Student: The target is signal peptidase I from Sphingomonas glacialis: MALSHGARIGRTFYIPSQSMLPTLEVNDRLAPLRFRATELRRGVVVVFKTQGEIRAARIAAIGGDTIEMQNGVVAINGKVADQRLVGIGPSFDGTASRMLEESFPGEQGSHRILDIEPGLFDSVAAVRVDAGKLFLLGDNRDRAADSRVSLQEMGVEQVRVGDVLGIVDSVYWSPTRSKIGRPIDDWDQRGVQ

The starting minibinder is: MPDKDHKKVAELYRAIAENADNPEEFKEEEKKELKQIEKDYKSGKLSEEDYLHLKFAIEEFLK

Predicted starting complex, target first:
């Protein structure tokens, strides 16, 4: 098993929902890394507090960025994220999902997301991310109540950096045994099954 | 082999605890996890195989 460098926070968490599929699945166990604020970059997955709950999501935009989405495609500061179809994901309510490989502008590497419905209107009018805040997205784009959604509708809006608990680099247990101890976005190792 | 897998996972848990900023909190969280995974198994959220694998890994770590 691969071990990440850096100290871990002393708390663990498990994933109770499908909002971070395909990256994190229900019952994945996390031991997040301590971080400095400069490590909270586009593409990083975090555990954070919101309204008395603890959630996991991916940073799409950071303070000072302008983010928008049209038809599920993210643009940050006028630069469009790369996306390409890489496979078929699990079905939801009888509808097969599409698995896409996405890379935000400036992201080192890439990550995978699910898009459940063709032509779904995942459009977000351009919004500037406040200083000291993050715009977060779930990787299961049509099943995540994230920064696109108001607090009243069980979303999170923009999340303060001070509410981030840690960075998720790997899982230390998973129902998918091949994921244990591996980087969460290392799809070459996860996807060969 | 499933029995070998839980010992490898327990080794990962020890490495995590050794590098945690609060190792005793990590141990206490894993004790709570034993109760939670039993609930998840009984409610059908966790298969018997996955429950036993996780249970044995946590118990091995806590020895």
């Amino acid at each position: 098993m691969a071990l990440s460098h850096g100290a871990r926070i002393g708390r663990t968490f498990y994933i109770p929902s499908q909002s971070m599929l395909p990256t994190l699945e229900v019952n994945d166990r996390l031991a997040p890394l301590r971080f400095r604020a400069t490590e909270l970059r586009r593409g990083v997955v975090v555990v954070f507090k919101t309204q008395g709950e603890i959630r996991a999501a991916r940073i799409a935009a950071i303070g000072g960025d302008t983010i928008e989405m049209q038809n599920g495609v993210v643009a940050i500061n006028g630069k469009v994220a790369d996306q390409r179809l890489v496979g078929i994901g699990p079905s939801f309510d009888g509808t097969a999902s599409r698995m896409l490989e996405e890379s935000f502008p400036g992201e080192q590497g890439s990550h995978r997301i699910l898009d459940i419905e063709p032509g779904l209107f995942d459009s977000v009018a351009a919004v500037r991310v406040d200083a000291g805040k993050l715009f977060l997205l779930g990787d299961n784009r049509d099943r995540a109540a994230d920064s696109r959604v108001s607090l009243q509708e069980m979303g999170v809006e923009q999340v303060r950096v001070g509410d981030v608990l840690g960075i998720v680099d790997s899982v230390y247990w998973s129902p998918t045994r091949s994921k244990i101890g591996r980087p969460i976005d290392d799809w070459d190792q996860r996807g060969v099954q | 082999m499933p029995d070998k897998d839980h010992k490898k996972v327990a080794e990962l848990y020890r490495a995590i605890a050794e590098n945690a900023d609060n190792p005793e909190e990590f141990k206490e969280e894993e004790k709570k996890e034993l109760k939670q995974i039993e609930k998840d198994y009984k409610s059908g959220k966790l298969s018997e195989e996955d429950y036993l694998h996780l249970k044995f890994a946590i118990e091995e770590f806590l020895k």

Every structure and binding effect here is computed by a prediction model, not measured.

Could you tell me whether the binder mutations Glu33Asp and His53Leu together weaken predicted binding?

Tutor: Not weaker; it is predicted to be stronger, in fact. Asp33, in helix 2, keeps the salt bridge to target Arg29. In helix 3, Leu53 gives up histidine's hydrogen bonds to target Trp173 and Arg177 but still rests against that arginine. Elsewhere, binder Ile16 gains contact with target Ile9, while contacts with target Asn27 disappear. Neither mutation can be credited alone, and both enter the working design.

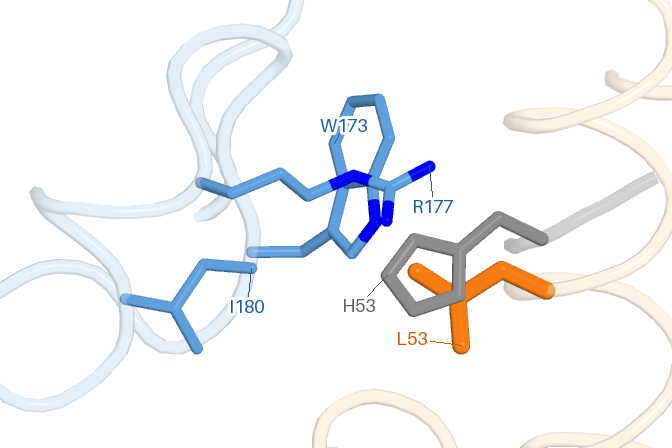
His53Leu beside target Trp173, Arg177 and Ile180, with the old side chain gray, the new one orange and target residues blue. Each close-up shows one of several predicted models, with close polar atoms joined by dashes; a bond that most other predictions lack is treated as absent in the text.

Student: What's Asp50Ile likely to do to binding?

Tutor: Diminish it greatly, by the prediction. Asp50, in helix 3, lies against target Trp173 and forms a salt bridge with target Arg177. The variant has no reliable docked position, plausibly because isoleucine cannot pair with that positive charge.

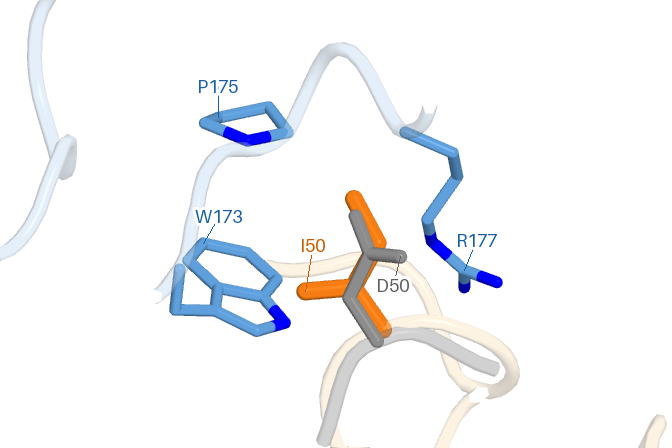
Asp50Ile overlaid on the earlier pose, near target Trp173, Pro175 and Arg177.

Student: How would Ile16Lys with Ile37Phe change the interaction?

Tutor: They are expected to weaken it sharply. Ile16, in helix 1, nestles against target Ile9, Ala31 and Tyr172, while Ile37, in helix 2, only grazes target Arg29. The variant cannot be placed with confidence. A charge in that hydrophobic patch is a reasonable suspect, but the phenylalanine may contribute.

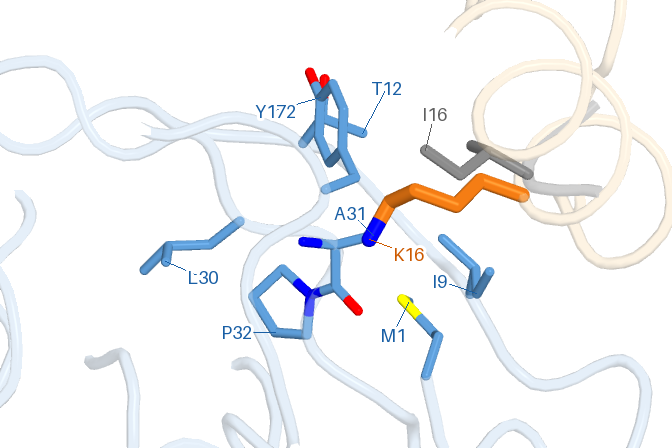
Ile16Lys overlaid on the earlier pose, near target Ile9, Ala31 and Tyr172.

Student: Is it true that Glu49Ala would leave binding unaffected?

Tutor: Yes, predicted binding is essentially unaffected. Glu49, in helix 3, lies along target Arg177 and forms a salt bridge with it, whereas alanine hardly reaches it. That bridge seems dispensable, perhaps because binder Asp50 also pairs with this arginine. The working design keeps Glu49.

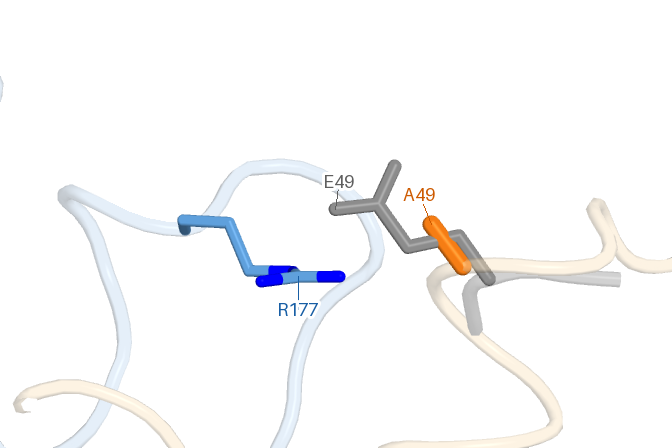
Glu49Ala beside target Arg177.

Student: Can the Ile16Met variant out-bind the working design?

Tutor: No, it is predicted to fall short. No trustworthy arrangement emerges to compare with isoleucine's contacts on target Ile9, Ala31 and Tyr172. Methionine is also hydrophobic, so the patch may prefer isoleucine's compact, branched shape.

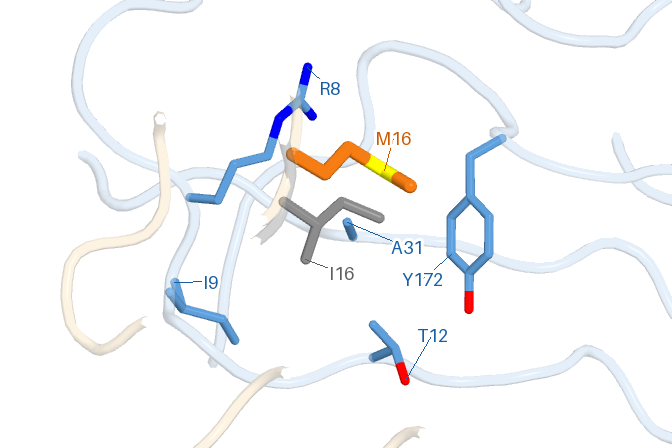
Ile16Met among target Ile9, Ala31 and Tyr172.

Student: Would Ala15Leu strengthen the binder's grip?

Tutor: Yes, it strengthens modelled binding. Ala15, in helix 1, only brushes target Leu3. Leucine reaches far enough to pack against it, probably burying more hydrophobic surface. Binder Leu53 also gains contact with target Trp173. Leu15 joins the working design.

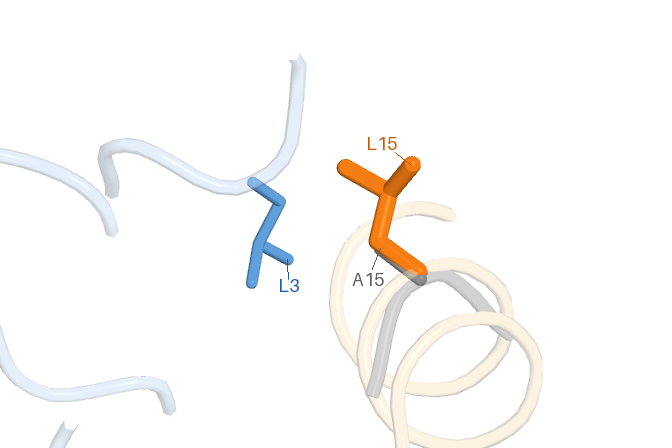
Ala15Leu beside target Leu3.

Student: I was wondering whether Glu49Arg makes this a weaker binder.

Tutor: Yes, a weaker one in the prediction. Arg49 still touches target Arg177, but the salt bridge gives way to two neighboring positive charges. Binder Lys8 also loses its contacts with target Ile180. Since alanine is tolerated here, repulsion is a likelier cause than the missing bridge.

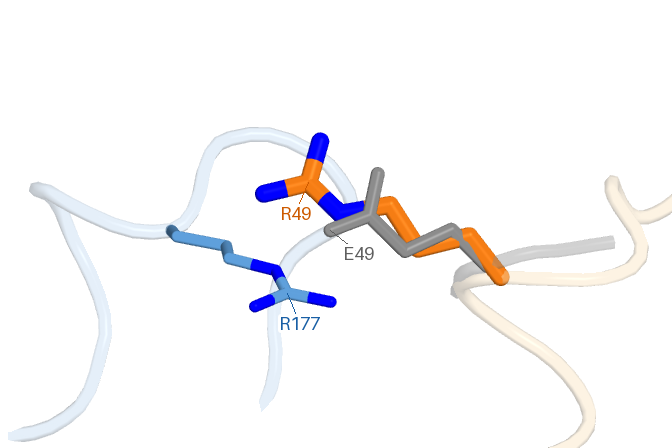
Glu49Arg beside target Arg177.

Student: What's Ile37Thr likely to do to binding?

Tutor: Likely diminish it, according to the model. Isoleucine and threonine both make only glancing contact with target Arg29, so the contacts don't explain the loss.

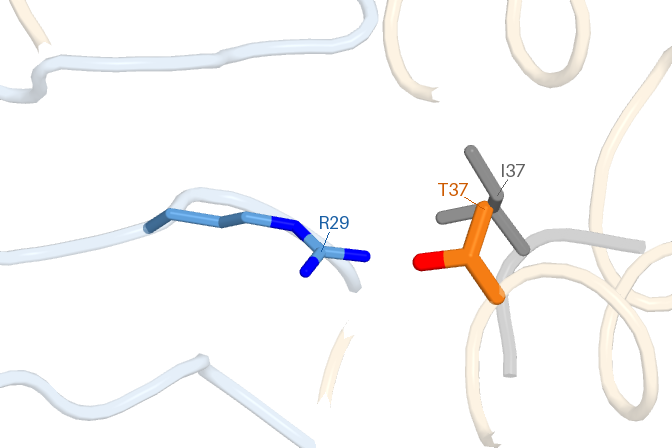
Ile37Thr near target Arg29.

Student: How would Ala20Ile change the interaction with the target?

Tutor: It is predicted to strengthen it greatly. Ala20, in the loop after helix 1, makes a backbone hydrogen bond to target Arg8. Isoleucine instead settles against target Ile9 and Arg11, and binder Tyr13 gains a hydrogen bond to target Arg29. The larger side chain probably covers nonpolar surface that alanine leaves open. The working design takes Ile20.

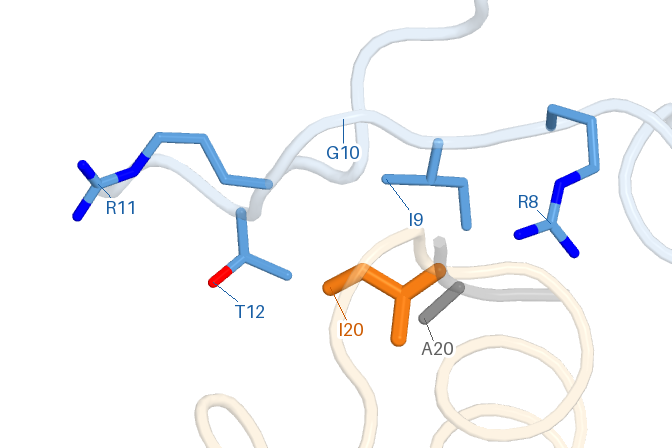
Ala20Ile along the target loop from Arg8 to Thr12.

Student: Is it true that Glu49Arg with Leu54Met would leave binding unaffected?

Tutor: No, computed binding drops steeply. Arg49 again puts a like charge beside target Arg177. In helix 3, Leu54 touches target Arg29 and Trp173, but methionine keeps only the tryptophan. Binder Tyr13 also loses its bond to target Arg29. Glu49Arg is already unfavorable alone, though this pair doesn't reveal each mutation's share.

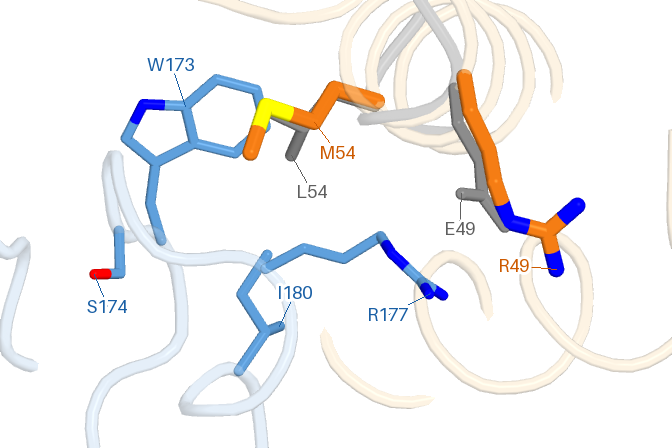
Leu54Met and Glu49Arg near target Trp173 and Arg177, with the old binder overlaid on the new pose.

Student: Can the Ile20Val variant out-bind the working design?

Tutor: No, its predicted binding falls short. Valine, one carbon smaller, keeps the contact with target Ile9 but loses target Arg11, which suggests that isoleucine's extra reach matters.

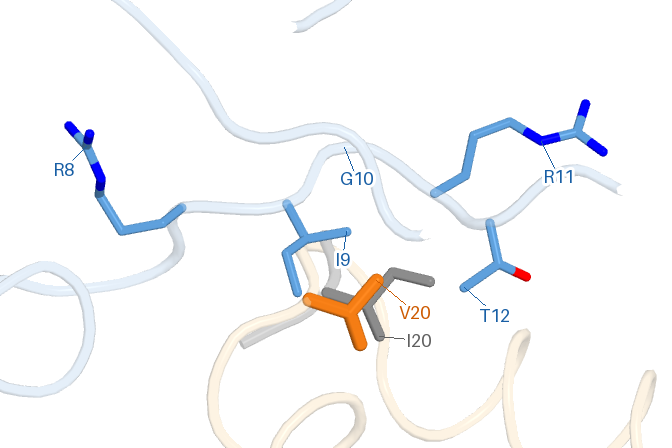
Ile20Val beside target Ile9 and Arg11.

Student: Would Asn19Ala with Ile20Ala strengthen the grip?

Tutor: No, the modelled grip is far weaker. At the end of helix 1, Ala19 keeps the backbone bond with target Ile9 and packs there, but loses the hydrogen bond to target Arg8. Ala20 scarcely reaches either residue, and binder Tyr13 and Leu54 let go of target Arg29. Undoing Ala20Ile could explain much of this, leaving the effect of Asn19Ala uncertain.

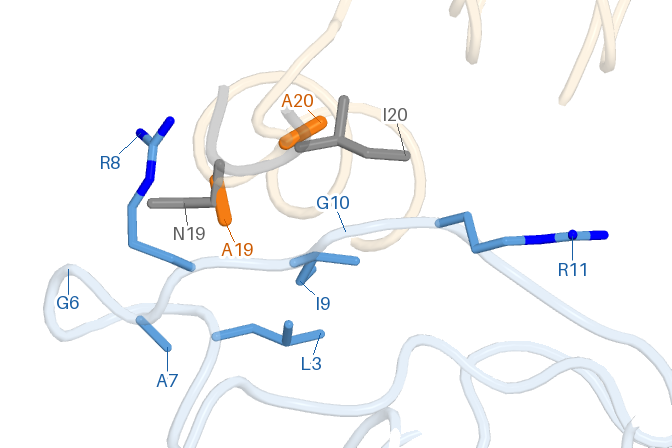
Asn19Ala and Ile20Ala near target Arg8, Ile9 and Arg11.

Student: Might you tell me if Asp33Val makes this a weaker binder?

Tutor: Yes, it is predicted to be much weaker. Valine cannot replace aspartate's salt bridge to target Arg29, and the model finds no dependable complex. Both glutamate and aspartate make that bridge, so negative charge seems important here.

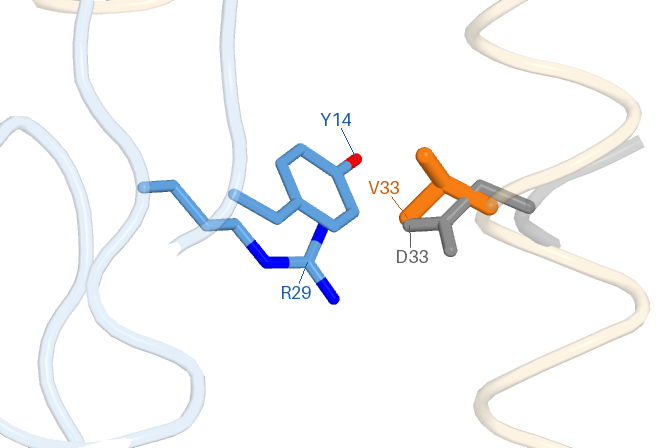
Asp33Val overlaid on the earlier pose, near target Tyr14 and Arg29.

Student: What's Leu54Met alone likely to do?

Tutor: The prediction is diminished binding, though less severely than with Glu49Arg alongside. Methionine again holds target Trp173 but loses target Arg29, as does binder Tyr13. New hydrogen bonds elsewhere, to target Arg8 and Thr12, apparently don't compensate.

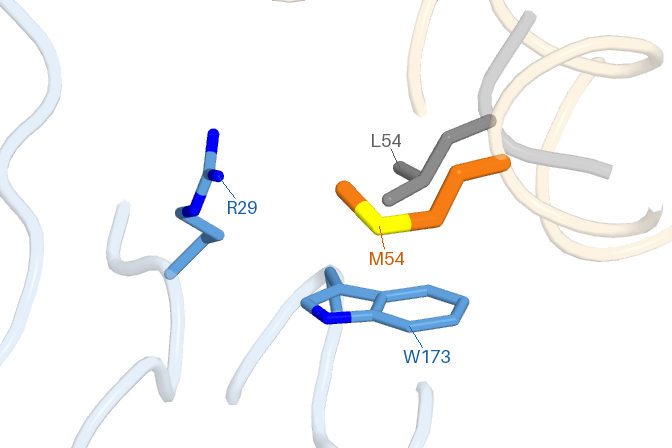
Leu54Met beside target Arg29 and Trp173.

Student: How would Leu54Pro change the interaction?

Tutor: It would weaken it, the model predicts. Proline likewise keeps only target Trp173, and the bond from binder Tyr13 to target Arg29 disappears. Proline may also strain helix 3, but the pattern shared with methionine suggests that leucine's fit against both target residues is what counts.

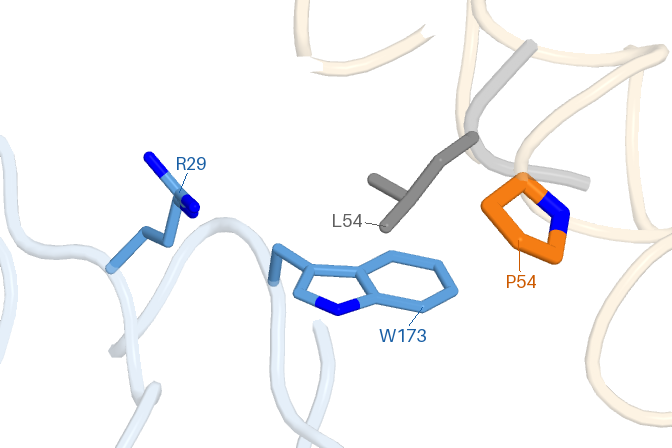
Leu54Pro beside target Arg29 and Trp173.

Student: Is it true that Asp21Trp would leave binding unaffected?

Tutor: No, predicted binding falls a long way. Asp21, in the binder's loop, forms salt bridges with target Arg8 and Arg34, shares a backbone hydrogen bond with target Ile9 and rests on target Gly10. With tryptophan, the binder's placement becomes uncertain. Lost charge and added bulk could both be responsible.

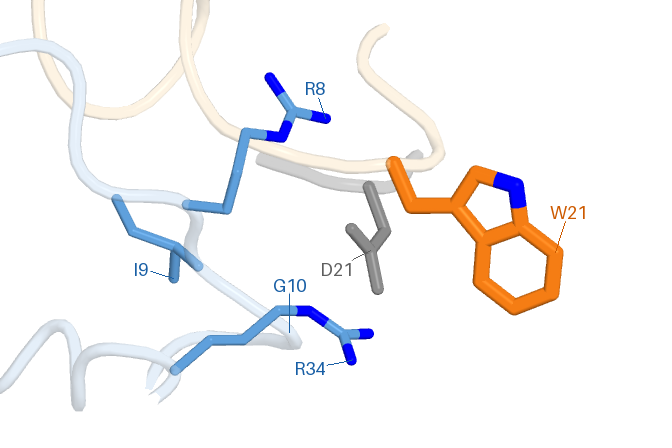
Asp21Trp overlaid on the earlier pose, near target Arg8, Ile9, Gly10 and Arg34.

Student: Which design comes out best overall?

Tutor: The one carrying Ala15Leu, Ala20Ile, Glu33Asp and His53Leu. Its interface is confidently modelled, and it is predicted to bind far better than the starting design.

Its sequence is: MPDKDHKKVAELYRLIAENIDNPEEFKEEEKKDLKQIEKDYKSGKLSEEDYLLLKFAIEEFLK

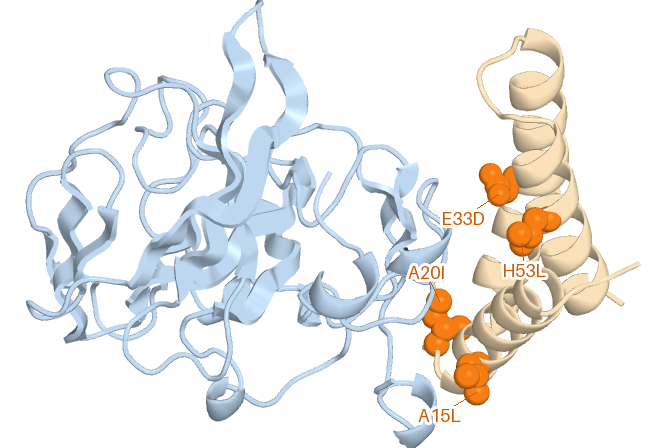
The whole final complex, with the target pale blue, the binder pale orange and side chains that differ from the start as orange spheres.

Student: So what does this target want from a binder?

Tutor: The predictions favor well-fitted hydrophobic side chains together with acids facing the target's arginines. On the binder, Leu15 covers target Leu3, Ile16 fits target Ile9, Ala31 and Tyr172, and Ile20 spans target Ile9 and Arg11. Binder Leu53 and Leu54 both meet target Trp173, with Leu54 also reaching target Arg29. The acids that appear to matter most are Asp21 for target Arg8 and Arg34, Asp33 for target Arg29, and Asp50 for target Arg177.

The predictions disfavor replacing those acids with hydrophobic residues, shrinking Ile20, or putting methionine at 16, threonine at 37, or methionine or proline at 54. Binder position 49 tolerates losing its charge, but a positive one beside target Arg177 is best avoided.